The target was a THD domain-containing protein from Pocilloporidae.

Target sequence: MAFLEVKILLSCVFLIYTNVEAAPSPKVRQDPYRPLGHIEASSLREVSYEKGQEITDWDMENGYSLLEGGMIYTDGHLKVPEDGVYYIYAQLYFHSTGRVRVFKNYEEPLTMANYPDVSEGSKYAGGAFRLEAGDTISLVAATSVKLYMAPYHSYFGAFLLQ

Starting minibinder sequence: GVRMMRYFITLINEDTGRKVYLVVEVNVEDGDSMVEVQRKIMQEVARNALDELMEATSVDIEPLD

Here is the predicted structure of the unmutated complex.
Amino acid sequence: MAFLEVKILLSCVFLIYTNVEAAPSPKVRQDPYRPLGHIEASSLREVSYEKGQEITDWDMENGYSLLEGGMIYTDGHLKVPEDGVYYIYAQLYFHSTGRVRVFKNYEEPLTMANYPDVSEGSKYAGGAFRLEAGDTISLVAATSVKLYMAPYHSYFGAFLLQ
Amino acid sequence: GVRMMRYFITLINEDTGRKVYLVVEVNVEDGDSMVEVQRKIMQEVARNALDELMEATSVDIEPLD
């Protein structure tokens, strides 16, 4: 069975929408796959970011990144499909000193990777946080930084714990 | 029988170049036609990403299993 590309008709989309809206809320399903997103960089380059710049140079289409359970990735952020407690993490490989913050909904800081050394290296940050369906997770430079944007060097993710 | 199948979905707005990614799971039954499977997939996409689906101009579907 091969599904390469599918164009959709607006009328079919509207029929699907009306069926979904009539369904009981919140979503209830038996699903062996819990929400999970793991997003890696893949440009294999040093990238410079200015203070306040969102880090969006991620690549969902490489072999290191993965999504499960309705987790959404777009434009540098993950969006969660369900309420719950999520483990949220980031690793960044720094080519400079600096700080990167992890945000909920672009406004609430959750955790921070702070790298104070002039020599290059990686820094990890993470924790468990309660989220609501539709909340987003993104990374923003808290200082000017230079990051090596490559697989297993710089990545971030989240998965549902409970 | 029934089998849980996973599909990697890319929602594309060809006018802006925006891409939205998700994986959905559907129960595929032994008698399901290709059209019935596609309908189940798009229902799950709408449940998880309705706003993003409404903004898309095309959808790419790739089986994972």
């Amino acid at each position: 069975m091969a599904f390469l590309e599918v164009k959709i008709l607006l009328s079919c989309v509207f029929l699907i929408y009306t069926n979904v809206e009539a369904a009981p809320s919140p979503k209830v399903r038996q699903d062996p796959y819990r929400p999970l997103g793991h997003i890696e960089a893949s440009s294999l380059r040093e990238v410079s970011y200015e203070k306040g710049q969102e880090i969006t140079d991620w690549d969902m289409e490489n072999g290191y990144s993965l999504l499960e359970g309705g987790m959404i990735y777009t434009d540098g952020h993950l969006k969660v499909p369900e309420d719950g407690v999520y483990y949220i993490y980031a690793q960044l490989y720094f080519h400079s000193t600096g700080r990167v913050r992890v945000f909920k909904n672009y406004e609430e800081p959750l955790t921070m990777a702070n790298y104070p050394d002039v020599s290059e290296g990686s820094k990890y940050a993470g924790g468990a946080f309660r989220l609501e369906a539709g909340d987003t997770i993104s990374l923003v430079a808290a200082t000017s930084v230079k990051l090596y944007m490559a697989p297993y060097h710089s990545y971030f993710g989240a998965f549902l714990l409970q | 029988g029934v089998r849980m199948m996973r599909y990697f979905i890319t929602l594309i707005n060809e006018d802006t170049g925006r891409k939205v990614y998700l994986v959905v799971e559907v129960n595929v039954e032994d008698g399901d036609s290709m059209v019935e499977v596609q309908r189940k997939i798009m229902q799950e996409v709408a449940r998880n990403a309705l706003d993003e689906l409404m903004e898309a101009t095309s959808v790419d579907i790739e089986p994972l299993d």

Every structure and outcome below reflects how a computational model saw the interface, and none was measured in a laboratory.

Round 1 made the swap R6H in the binder's first strand, where the arginine lay against target Y33. Predicted binding was much weaker, and the starting design remained the incumbent. The variant could not be placed reliably, but histidine may have lacked the reach or charge that suited this site.

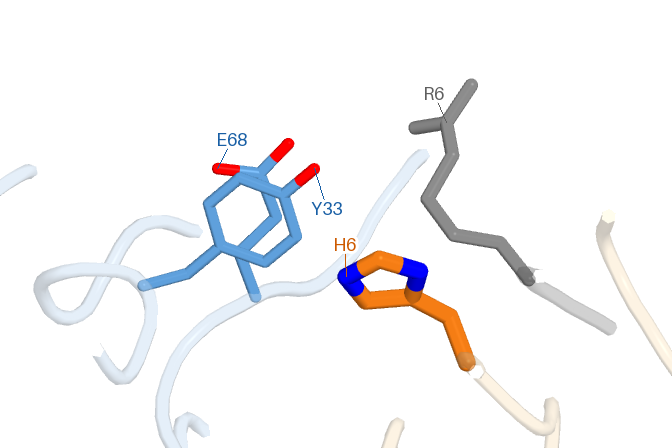
R6H near target Y33 and E68, with the old side chain in gray, the new one in orange and target residues in blue. Dashes in these pictures mark polar contacts in a single prediction; only those that persist from model to model count as bonds in the text.

Round 2 introduced N48V in the binder's first helix, where the asparagine grazed target R29, G70, I72 and P81. The swap was expected to enhance affinity greatly, and the variant became the incumbent. Valine only brushed target I72, while binder M4 gained contact with target Y33, and binder I61 gained packing and a backbone hydrogen bond with target L4. A small nonpolar side chain plausibly suited this patch better than an amide.

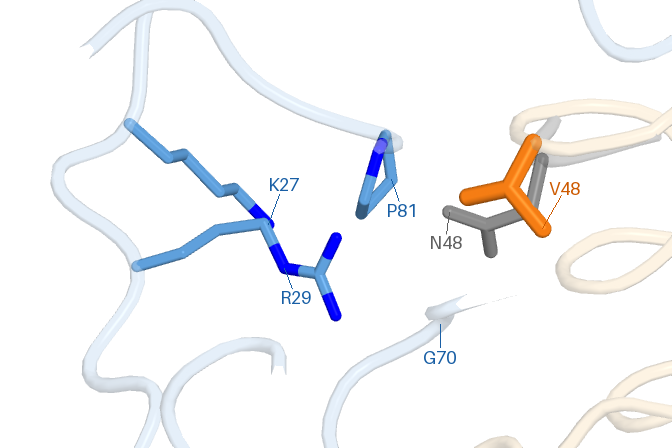
N48V beside target K27, R29, G70 and P81.

Round 3 combined A49L and E52N. Binder A49, in a loop, had rested on target I72, and E52, in the second helix, had formed a salt bridge with target K79. The pair was expected to hurt badly and was dropped. No dependable binding arrangement emerged, and either crowding by leucine or loss of the charge pair could have been responsible.

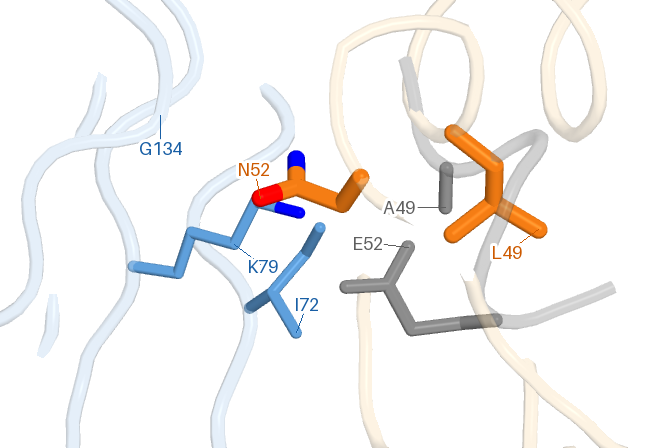
A49L and E52N overlaid on the incumbent's pose, with target I72, K79 and G134.

In round 4, E14Y replaced a binder loop glutamate that formed a salt bridge with target K7. Predicted binding fell sharply, so the glutamate stayed. The variant's placement was uncertain, though a neutral ring would presumably be a poorer partner for the lysine.

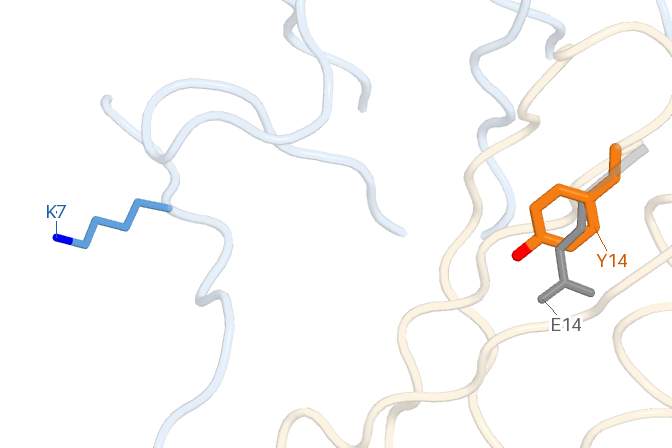
E14Y next to target K7.

Round 5 paired Y21L with P63A. Binder Y21, in the second strand, had packed against target M60, E61 and Y73, hydrogen-bonded to E61 and shared a backbone hydrogen bond with Y73, whereas binder P63 had only skimmed target A2. The swaps were expected to reduce affinity substantially and were discarded. No reliable complex was obtained. Losing the well-connected tyrosine seemed the likelier cause, although the two swaps were not separated.

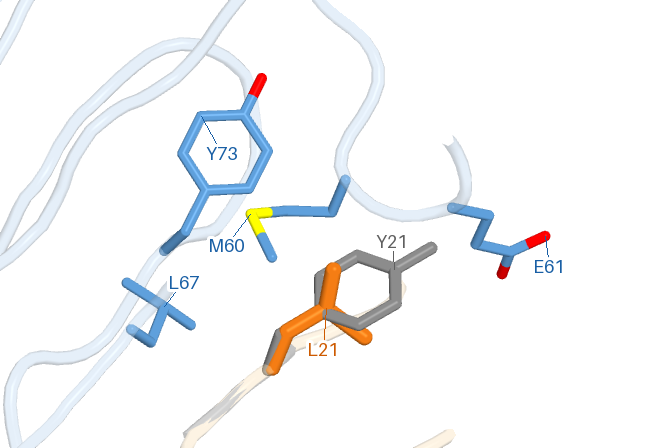
Y21L overlaid on the incumbent's pose, with target M60, E61, L67 and Y73.

Round 6 tested V23K further along the second strand, where the valine sat against target L67 and made a backbone hydrogen bond with target G70. Predicted binding was far weaker, and the incumbent stood. The variant had no clear placement, perhaps because a long, charged side chain fitted poorly against the target's leucine.

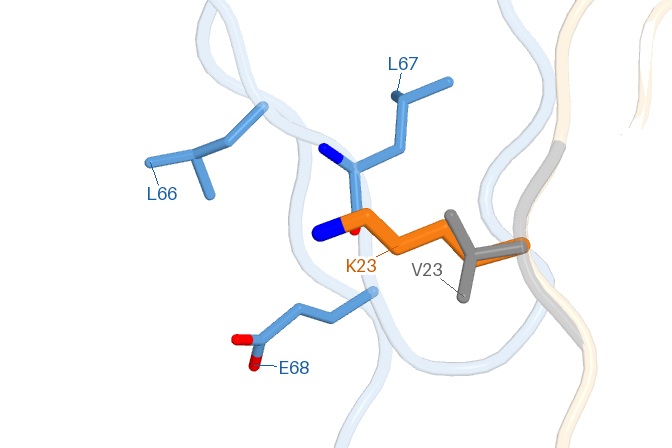
V23K superimposed on the incumbent's pose, with target L66, L67 and E68.

Round 7 made L53K in the binder's second helix, where the leucine lightly touched target V13. This was expected to hurt considerably and was not kept. Lysine found no stable partner and the binder shifted, losing the packing of its L22 on target I72 and its Q38 on target V6, along with the backbone bond from its V23 to target G70. The leucine may have mattered mainly by supporting the binder's own fold.

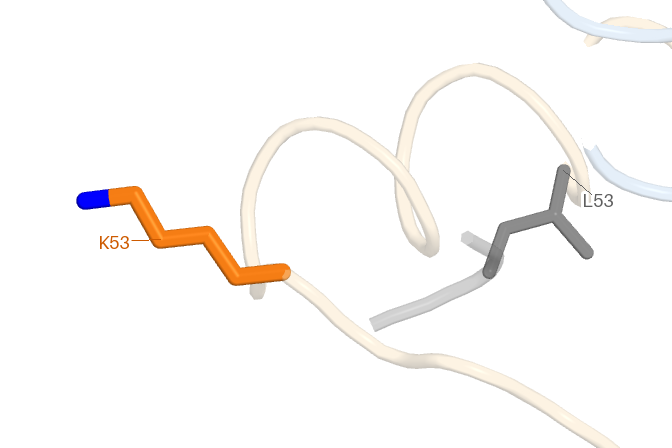
L53K with the old binder laid onto the new pose and no target residue close enough to draw.

Round 8 brought together M4R and R47K. Binder M4, in the first strand, had lain against target P32 and Y33, and R47, in the first helix, had grazed target R29. Predicted binding was stronger, and both swaps joined N48V in the incumbent. Binder R4 retained the contact with target P32, and binder K47 had no steady partner. Target E68 now formed a salt bridge with binder R6 but also sat near the like-charged binder E25. Binder L50 and I61 lost their contacts with target Y17 and L4, respectively. The new salt bridge may have outweighed these costs, but neither swap could be credited alone.

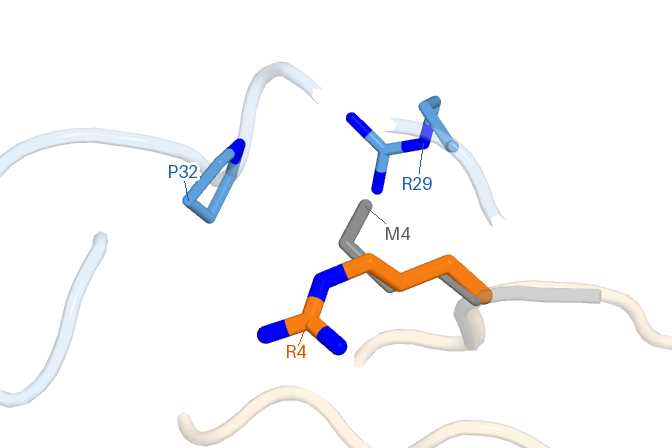
M4R near target R29 and P32, with the old binder laid onto the new pose.

Round 9 applied A49M to the binder's loop alanine, then in faint contact with target I72. A large drop in affinity was predicted, and alanine was retained. Methionine did pack against I72, but the binder moved: its V23 lost the backbone bond to target G70, its V48 left target P81, and its E25 drew away from target E68. The added bulk probably displaced the neighboring contacts.

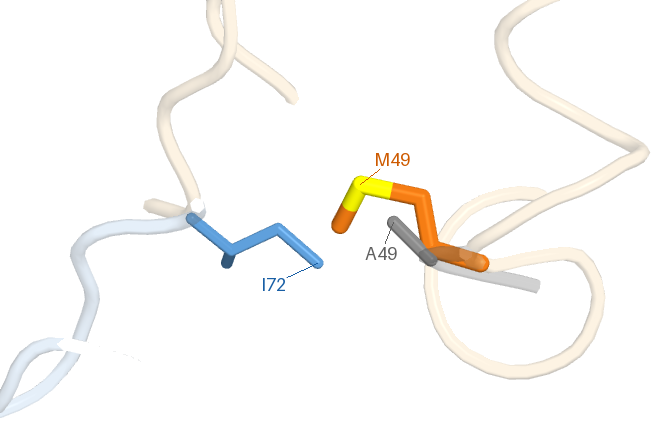
A49M beside target I72.

Round 10 tried V2I at a first-strand binder position with no consistent target contact. Predicted binding was essentially unchanged, and the swap was not adopted. Isoleucine found no steady partner either, which likely explained the indifference.

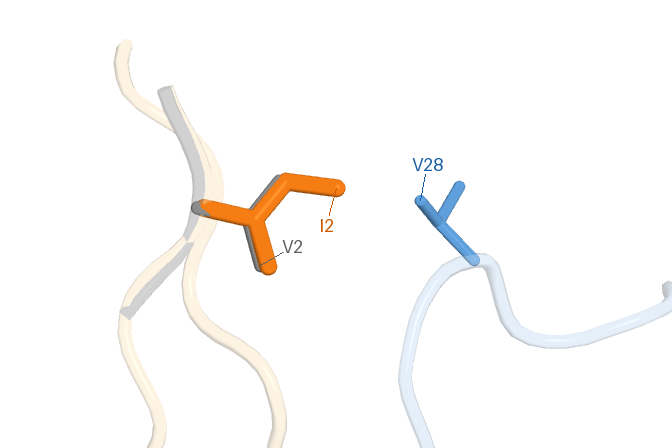
V2I near target V28, with the old binder laid onto the new pose.

In round 11, T57I altered a threonine in the binder's third strand that just reached target I8. It was expected neither to help nor to hurt, and the incumbent was kept. Isoleucine brushed target K7 in a shifted complex, and binder V59 lost its packing on target I8, suggesting that this contact contributed little.

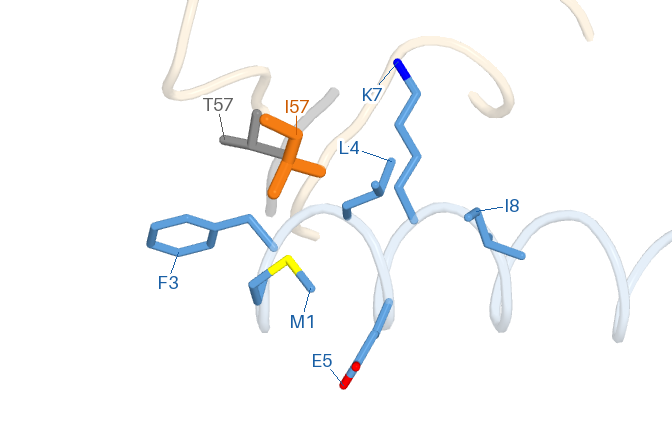
T57I with target M1, F3, L4, E5, K7 and I8.

Round 12 made V23Q at the binder valine that still met target L67 and bonded through its backbone to target G70. The swap was expected to reduce affinity severely and was rejected. As with lysine, no trustworthy placement resulted, suggesting that the site preferred a nonpolar, strand-favoring residue to a long polar one, charged or not.

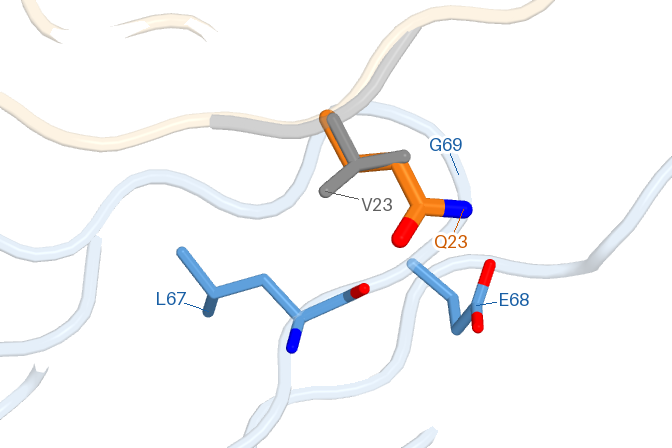
V23Q overlaid on the incumbent's pose, with target L67, E68 and G69.

Round 13 combined R4D and R39I. Binder R4 had packed against target P32, and R39, in the first helix, had made glancing contact with target L15. Predicted binding was much weaker, so both arginines stayed. The variant's contacts could not be assigned. Aspartate might have been repelled by nearby target D31, but the loss of binder R39 could also have mattered.

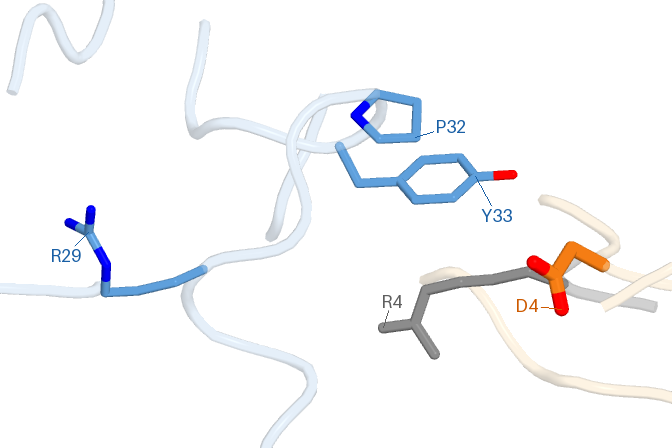
R4D near target R29, P32 and Y33.

Round 14 changed adjacent binder residues with V20I and Y21E. The valine had rested on target T74, while the tyrosine had kept its packing and hydrogen bonds around target M60, E61 and Y73. The pair was expected to hurt greatly and was set aside. The binder docked differently, with neither new residue in steady contact. Glutamate in place of the ring beside acidic target E61 was a plausible cause, consistent with round 5, though again the tyrosine was not changed alone.

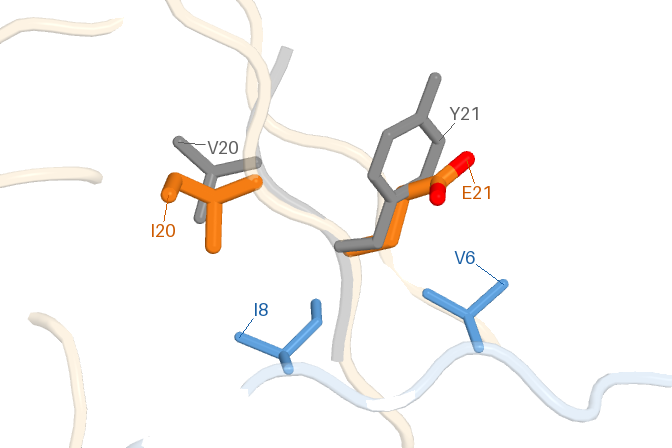
V20I and Y21E with target V6 and I8, the old binder laid onto the new pose.

Round 15 introduced E25A in the binder's second strand, where the glutamate lay against target P32 and Y33 and close to target E68. The swap was expected to enhance affinity and entered the incumbent. The binder shifted, and alanine preserved the contact with target Y33. Relief of repulsion between the two glutamates was the likely benefit.

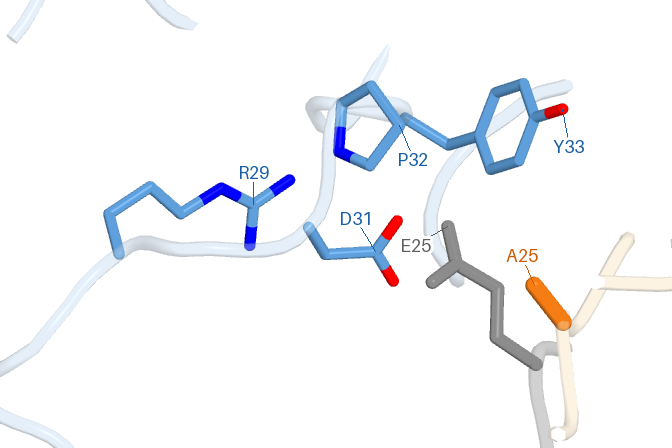
E25A with target R29, D31, P32 and Y33.

Round 16 paired A25R with A49I, replacing binder alanines that respectively packed against target Y33 and grazed target I72. Predicted binding weakened markedly, and both alanines were kept. No convincing complex was produced. Bulk at binder position 49 could have sufficed, as round 9 suggested, so the effect of the arginine remained unresolved.

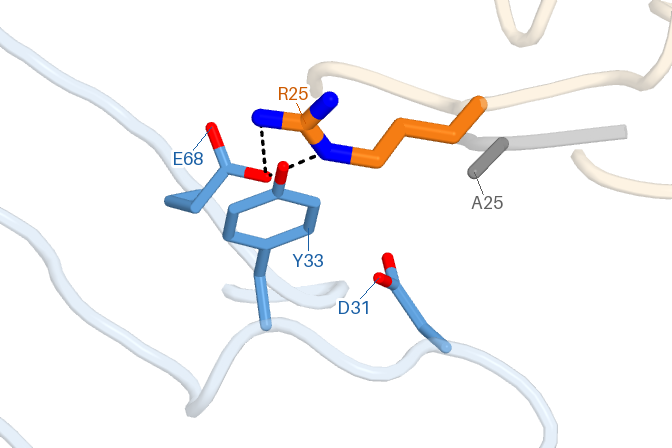
A25R near target D31, Y33 and E68.

Round 17 tested F8Y with R18V. Binder F8, in the first strand, had contacted target M60, and R18, in the second, had hydrogen-bonded to target T74 and formed packing and a salt bridge with target D75. Predicted binding stayed about level, and neither swap was retained. In the shifted complex, tyrosine hydrogen-bonded to the backbone of target M60, while valine only skimmed target T74 and D75. A gain may have offset a loss, or both changes may have mattered little.

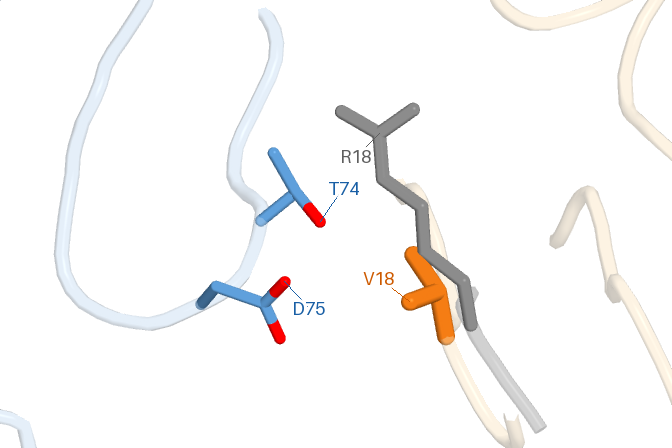
R18V beside target T74 and D75.

Round 18 made L22V in the binder's second strand, where the leucine leaned on target I72. Little change in affinity was expected, and the incumbent remained. The binder shifted so that valine met target G70 and I72 and binder A49 settled against the same isoleucine, apparently compensating for the shorter side chain.

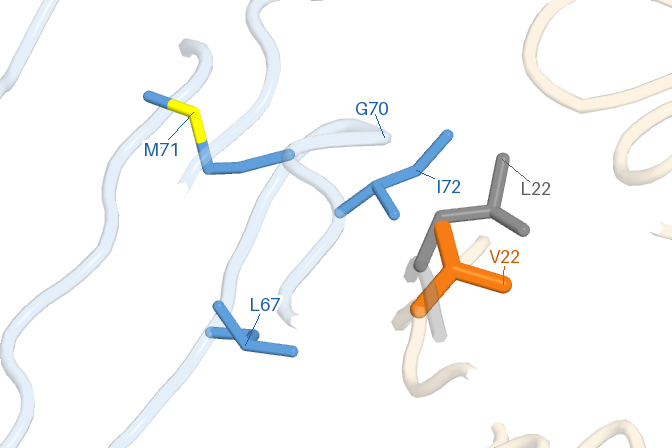
L22V with target L67, G70, M71 and I72.

The best design overall was the round 15 variant, carrying M4R, E25A, R47K and N48V. Its predicted binding was far stronger than that of the starting design, and its interface was modelled with confidence.

Final sequence: GVRRMRYFITLINEDTGRKVYLVVAVNVEDGDSMVEVQRKIMQEVAKVALDELMEATSVDIEPLD

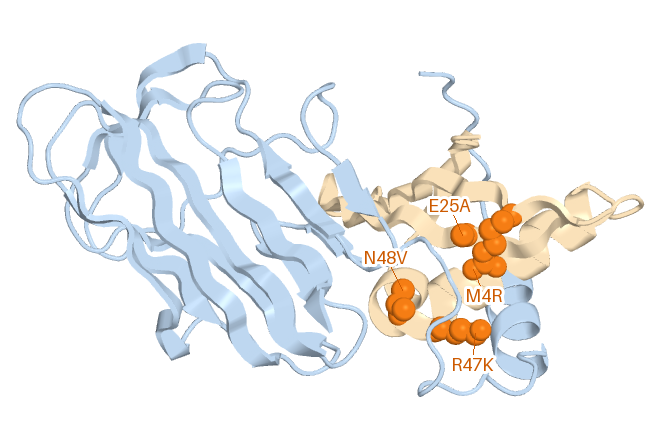
The whole final complex, with the target in pale blue, the binder in pale orange and side chains that differ from the start as orange spheres.

Overall, the predictions favored a binder whose second strand made backbone hydrogen bonds with target G70, Y73 and T74. On that strand, they favored tyrosine at 21 against target M60, E61 and Y73, valine at 23 against target L67, leucine or valine at 22 against target I72, and alanine over glutamate at 25. Nearby, they favored small nonpolar residues, with binder V48 on target P81 and alanine at binder position 49, while either phenylalanine or tyrosine at binder position 8 could meet target M60.

Complementary charges surrounded this core in the final model. Binder R4, R6, R18, K19 and R39 paired with target D31, E68, D75, E61 and E21, respectively, and binder E52 with target K79, although binder R18 appeared replaceable alongside F8Y. Within the binder, the predictions argued against long polar residues at 23, bulk at 49, histidine at 6, tyrosine at 14 and lysine at 53. On the less certain evidence of paired swaps, they also argued against removing Y21 or giving up the arginines at 4 and 39 together.